Client: Which surface does this minibinder cover on its target, a sequence from Exiguobacterium pyruvate kinase?

Target: MKMTVTEFDGDQAICETENRETVQVPRSRLPHAATIGDWLEWRGRSIRILREETQNRRQEIDDLMNELFED

Starting binder: SEDEIDLDEAAALVEEAIPLFKKVLRILGPGQSFYVVLRAFGDHFLKSKMRKGEIPEMSPAKFEKMMKEMMKRMKAREPEILQ

Here is the predicted structure of the unmutated complex.
Amino acid sequence: MKMTVTEFDGDQAICETENRETVQVPRSRLPHAATIGDWLEWRGRSIRILREETQNRRQEIDDLMNELFED
Amino acid sequence: SEDEIDLDEAAALVEEAIPLFKKVLRILGPGQSFYVVLRAFGDHFLKSKMRKGEIPEMSPAKFEKMMKEMMKRMKAREPEILQ
């Protein structure tokens, strides 16, 4: 299952799945380095950061924001 | 307090932001999270408005409150934005 971290609320991470469903995950279950906007893969008992997918998706957003809001 | 936001100003900023945010989501496509894009968009939108002098400069605390209020209002209109 793929999801992205949208918010941290205390010791919980609020994640959004590809189906736009909200899932609450304990921060202790996430990789130590996980931050808001990271894409994660949850397979069985493990959760890992999809580093290439995260980087590509962040770059897409950043490029568009810079184009729209650069003076 | 100085960190209080103007809710009428927040509402006006949301109305201005929605058409542009709809365009942003259309360009990026369905593979991006509504909430992750909204957070990035809101940050750039408000900073651009302050940089251009269209709204007053805000303290970090006031900026955060305005961001939260705008994101709350836009999240509540997600079905309208995504149609």

Consultant: It covers the target's helical face from R57 to F69, including hydrophobic I61, L64 and M65, and a strand surface around T6 and E16. The binder uses mainly its first two helices and the loop between them. All structures and outcomes here are computed, and none is confirmed by experiment.

Client: If the A40S and R51G variant were made, changing the binder's second helix, would it lose grip on the target?

Consultant: No, its predicted grip stays about the same. Alanine and serine both only graze target I61 and M65. Glycine removes R51's salt bridge to target D71 and hydrogen bond to the F69 backbone, so these seem dispensable.

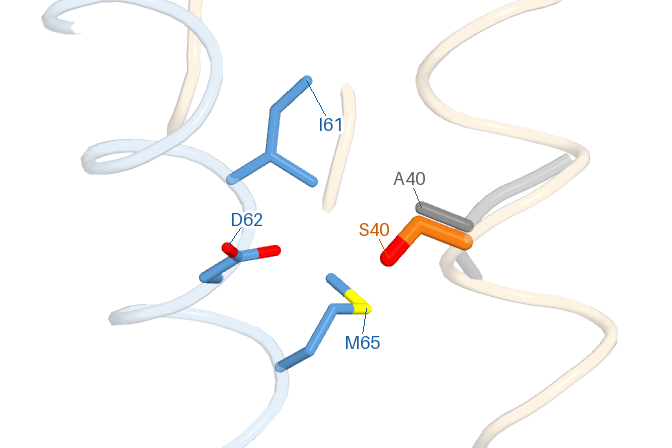
A40S near target I61, D62 and M65, with the old side chain gray, the new one orange and target residues blue. Dashes in these pictures mark polar contacts in a single prediction; the text follows the consensus of the predictions, so the two can differ.

Client: Is the R51H variant worth pursuing for binding?

Consultant: Not for binding, which is predicted to be essentially unchanged. Histidine also gives up the links to target F69 and D71. The starting design remains the parent, the best so far.

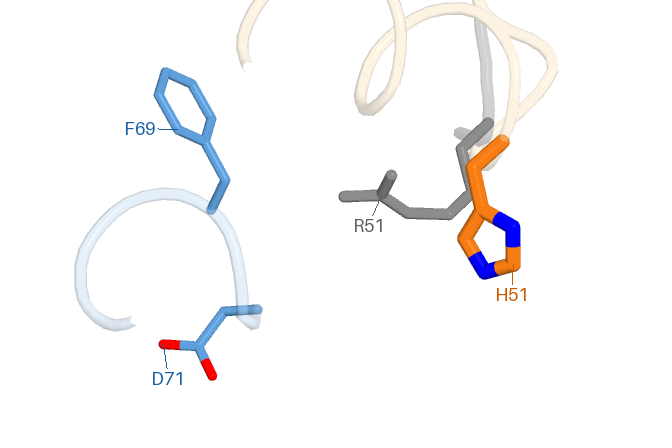
R51H with target F69 and D71.

Client: Do H44R and S48K, in the same helix, weaken binding?

Consultant: No, they are predicted to strengthen it, and this variant becomes the parent. Arginine keeps histidine's packing against target M65 and F69, and reaches further to hydrogen-bond with N66 and the D71 backbone. Lysine, like serine, rests against target F69. The new bonds may explain the gain, but neither substitution appears alone.

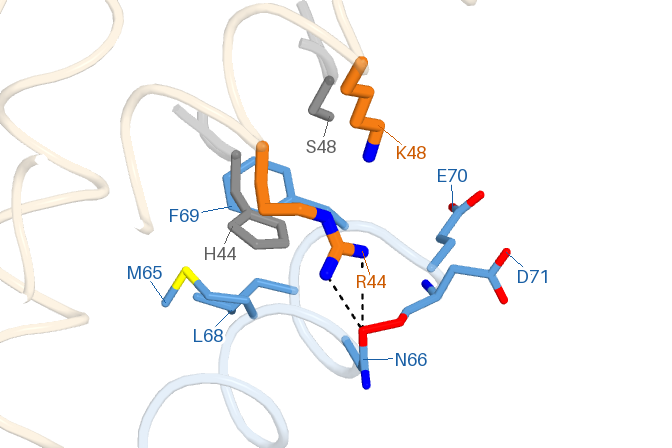
H44R and S48K with target M65, N66, F69 and D71.

Client: Would L28K, in the first helix, disrupt binding?

Consultant: Yes, predicted binding suffers. Leucine nestles against target E60, I61 and L64, whereas lysine loses that packing and puts its positive charge near target R20. Binder V24 and F41 gain contact with target L68, but binder L20 leaves target F69 and binder V24 leaves target L64. Lost packing and repulsion probably both hurt.

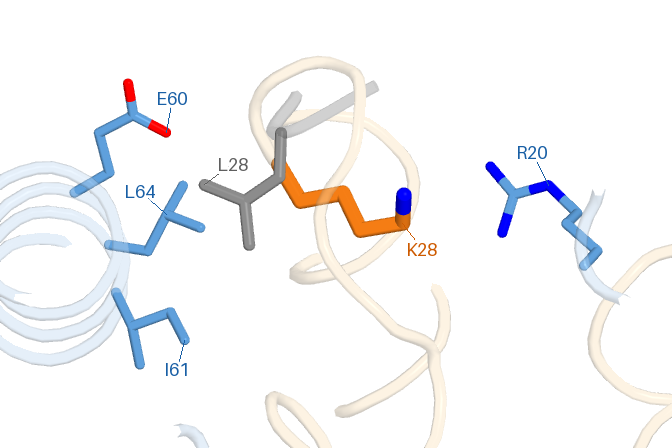
L28K with target R20, E60, I61 and L64.

Client: Would a variant with P30E and Q32F in the loop lose grip?

Consultant: Yes, its grip is expected to loosen. Proline only brushes target R20, and glutamate finds no lasting partner. Binder Q32 hydrogen-bonds to target E60 and the R57 backbone. Phenylalanine lies against both and I61, but its ring cannot make those bonds, a plausible cause of the loss.

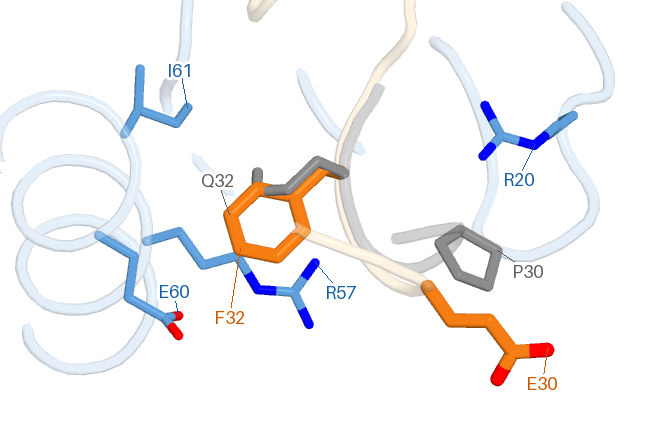
Q32F and P30E with target R20, R57, E60 and I61.

Client: Is S33K, also in the loop, worth pursuing?

Consultant: No, it is predicted to bind far worse. Serine hydrogen-bonds to target E16. Lysine might seem a natural partner for that acid, but the variant cannot be placed reliably on the target, so no contacts explain the result. Perhaps the long side chain does not fit.

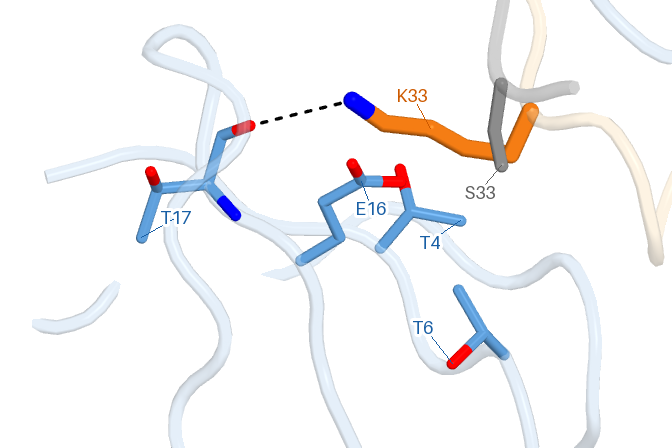
S33K with target T4, T6, E16 and T17.

Client: Does S33E weaken binding?

Consultant: Yes, predicted binding falls sharply. Glutamate trades the bond to target E16 for packing against T4 and W39, a hydrogen bond to W39 and a salt bridge with R57. Meanwhile, binder G31 and Q32 lose their hydrogen bonds to the target. With both charges faring badly, serine's small size may be what lets the loop settle.

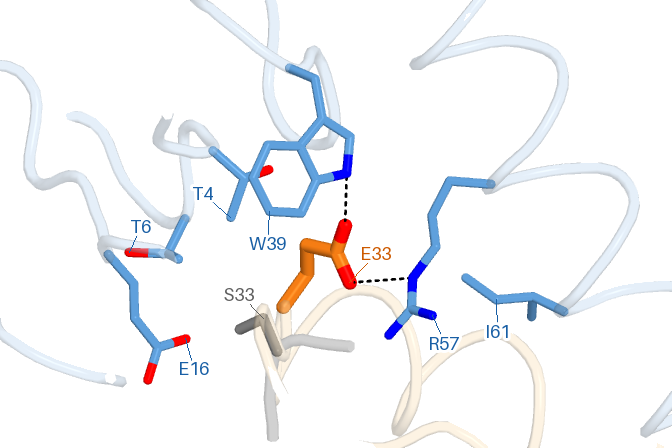
S33E with target T4, E16, W39 and R57.

Client: Would R44M disrupt binding?

Consultant: Yes, severely, according to the prediction. Methionine could in principle pack against target M65 and F69, but cannot replace arginine's hydrogen bonds to N66 and the D71 backbone. That explanation is tentative, because no trustworthy bound arrangement emerges.

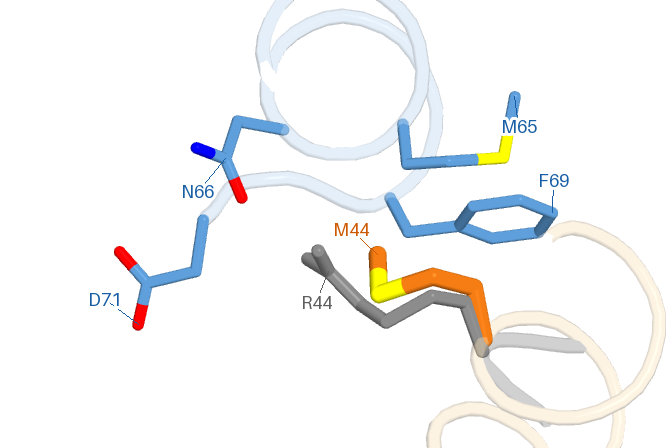
R44M laid onto the parent's pose, with target M65, N66, F69 and D71.

Client: If Y35T were made, early in the second helix, would the binder lose grip?

Consultant: No, its modelled grip tightens, and Y35T joins the parent. Tyrosine lies against target T6 and E16. Threonine keeps the T6 contact and hydrogen-bonds to E16, while binder R39 gains a bond to the target's T6 backbone. A compact polar side chain seems to suit these strands.

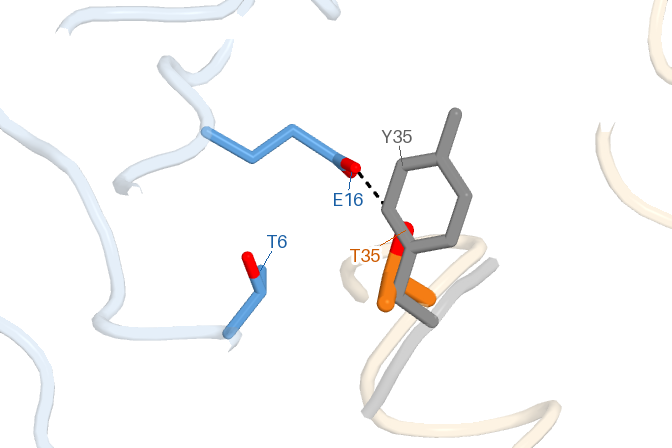
Y35T with target T6 and E16.

Client: Is the variant combining V24F, in the first helix, with T35N worth pursuing?

Consultant: No, it is expected to bind far worse. Phenylalanine keeps valine's contacts with target L64 and M65 and adds L68. Asparagine still touches target T6 and bonds to E16, though binder R39 loses its bond to the target backbone. These contacts hardly explain so large a drop, and either substitution could be responsible.

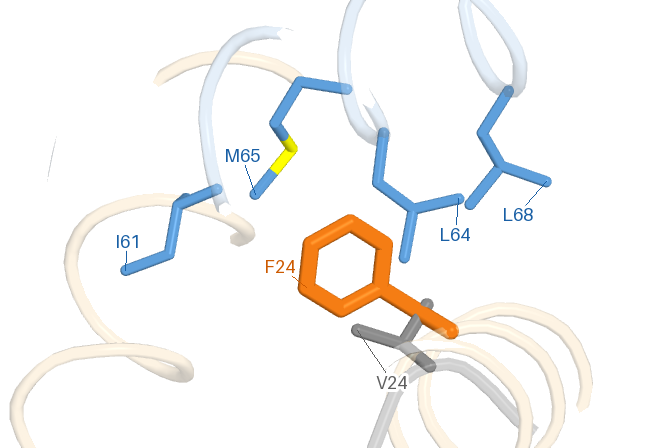
V24F with target I61, L64, M65 and L68.

Client: Does L28R weaken binding?

Consultant: Yes, it is predicted to. Like lysine, arginine abandons leucine's packing against target E60, I61 and L64 and sits near positively charged R20. Binder L20 and R39 also lose their target contacts. Position 28 appears to need a hydrophobic side chain.

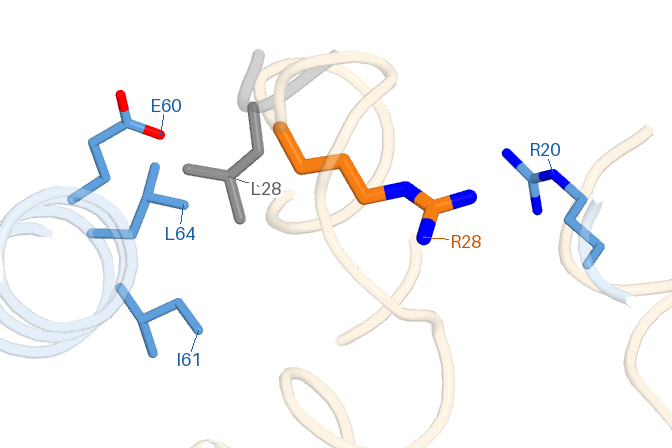
L28R with target R20, E60, I61 and L64.

Client: Would F41H in the second helix, with E78I in the third, disrupt binding?

Consultant: Yes, computed binding is badly disrupted. Histidine still meets target M65 and F69, but is more polar than phenylalanine. Position 78 goes from skimming target R20 to having no stable partner. Despite new contacts elsewhere, binder V24 loses target L64, and binder L28 loses target E60 and I61. Polarity in the hydrophobic patch is a likely cause, though the substitutions cannot be separated.

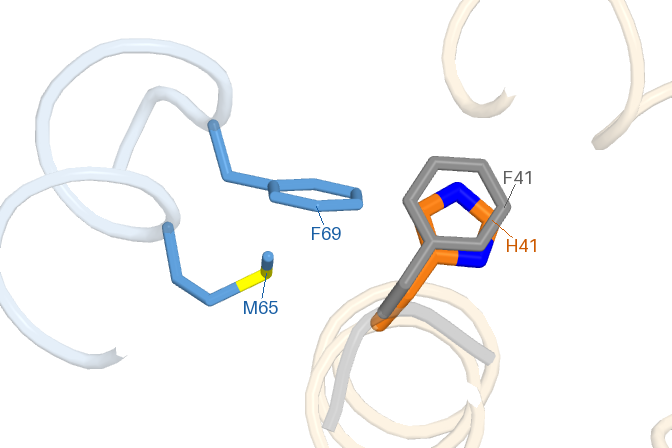
F41H with target M65 and F69.

Client: Would the V36N variant, in the second helix, lose grip?

Consultant: No, its grip is predicted to tighten, making it the new parent. Valine rests against target G37, while asparagine hydrogen-bonds to target T4. An amide probably makes better use of this polar surface.

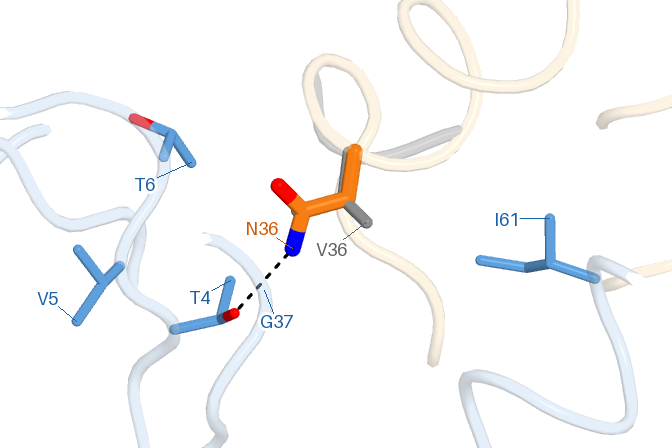
V36N with target T4, V5, T6, G37 and I61.

Client: Is I27E, in the first helix, worth pursuing?

Consultant: Not for binding, as the prediction barely moves, so the parent stays. Glutamate keeps isoleucine's contact with target L64 but lies near negatively charged E67. Binder R44 gains a hydrogen bond to the target's F69 backbone, which might offset any repulsion.

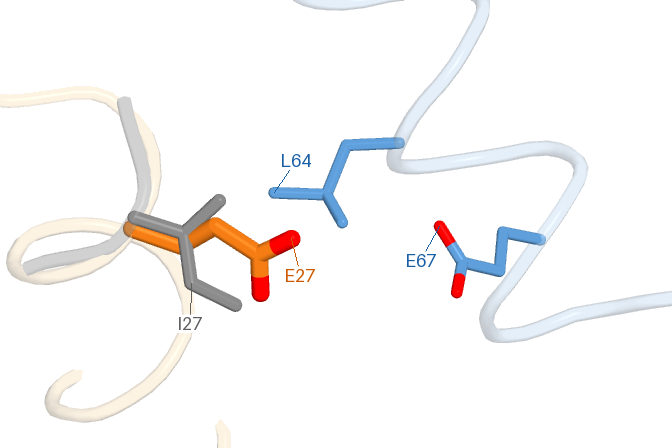
I27E with target L64 and E67.

Client: Do V24M and L28M together weaken binding?

Consultant: Yes, in the prediction they do. Binder M24 adds target L68 to valine's contacts, but binder M28 holds only target L64, losing E60 and I61. Other contacts come and go as well. Both substitutions are hydrophobic, so shape seems to matter too, although neither can be singled out.

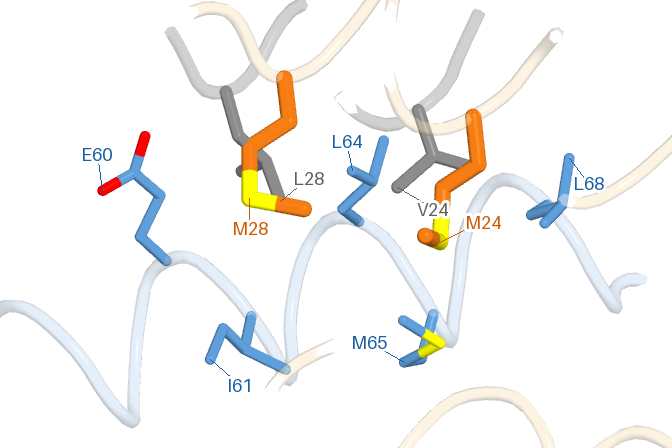
V24M and L28M with target E60, I61, L64, M65 and L68.

Client: Would P30E alone disrupt binding?

Consultant: No, predicted binding looks undisturbed, and the parent keeps proline. Either residue only brushes target E18 and R20. This points to Q32F as the cause of the earlier paired loss, though the parent has changed since.

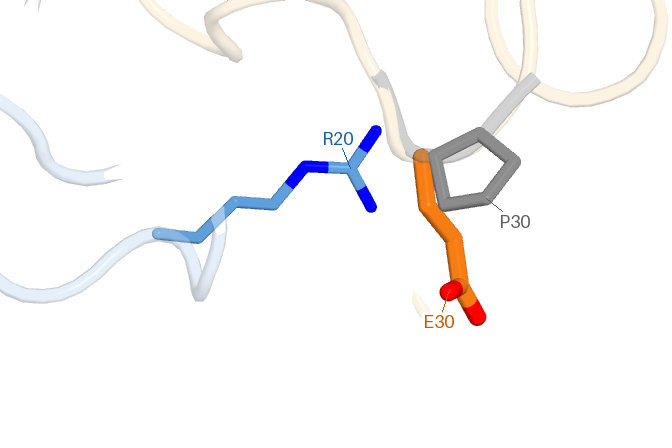
P30E with target R20.

Client: Which design comes out best overall?

Consultant: The one carrying Y35T, V36N, H44R and S48K. It is predicted to bind far better than the start, with a confidently modelled interface in which binder K48 also forms a salt bridge with target D71.

Its sequence is: SEDEIDLDEAAALVEEAIPLFKKVLRILGPGQSFTNVLRAFGDRFLKKKMRKGEIPEMSPAKFEKMMKEMMKRMKAREPEILQ

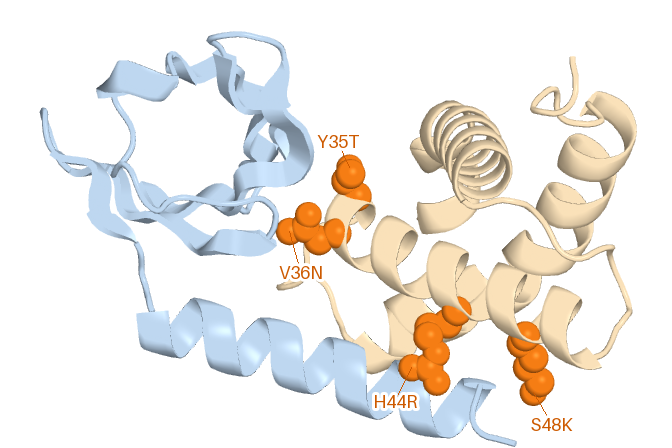
The final complex, with the target pale blue, the binder pale orange and side chains that differ from the start as orange spheres.

Client: So what does this target want from a binder?

Consultant: The predictions favor hydrophobic cover for target I61, L64, M65 and F69, supplied by binder L20, V24, L28, V37, F41 and F45. Beside that patch, they favor arginine at binder position 44, which both packs and hydrogen-bonds. In the binder's loop, they favor a hydrogen-bonding glutamine at 32 and a small serine at 33. Against the target's strands, they prefer compact polar side chains, as in binder T35 and N36.

Binder positions 27, 30, 40 and 51 tolerate the substitutions tried. The predictions argue against positive charge at 28, long charged residues at 33 and methionine at 44. Less certainly, because the evidence comes from paired substitutions, they also discourage extra bulk at 24, an aromatic ring at 32 and a polar ring at 41.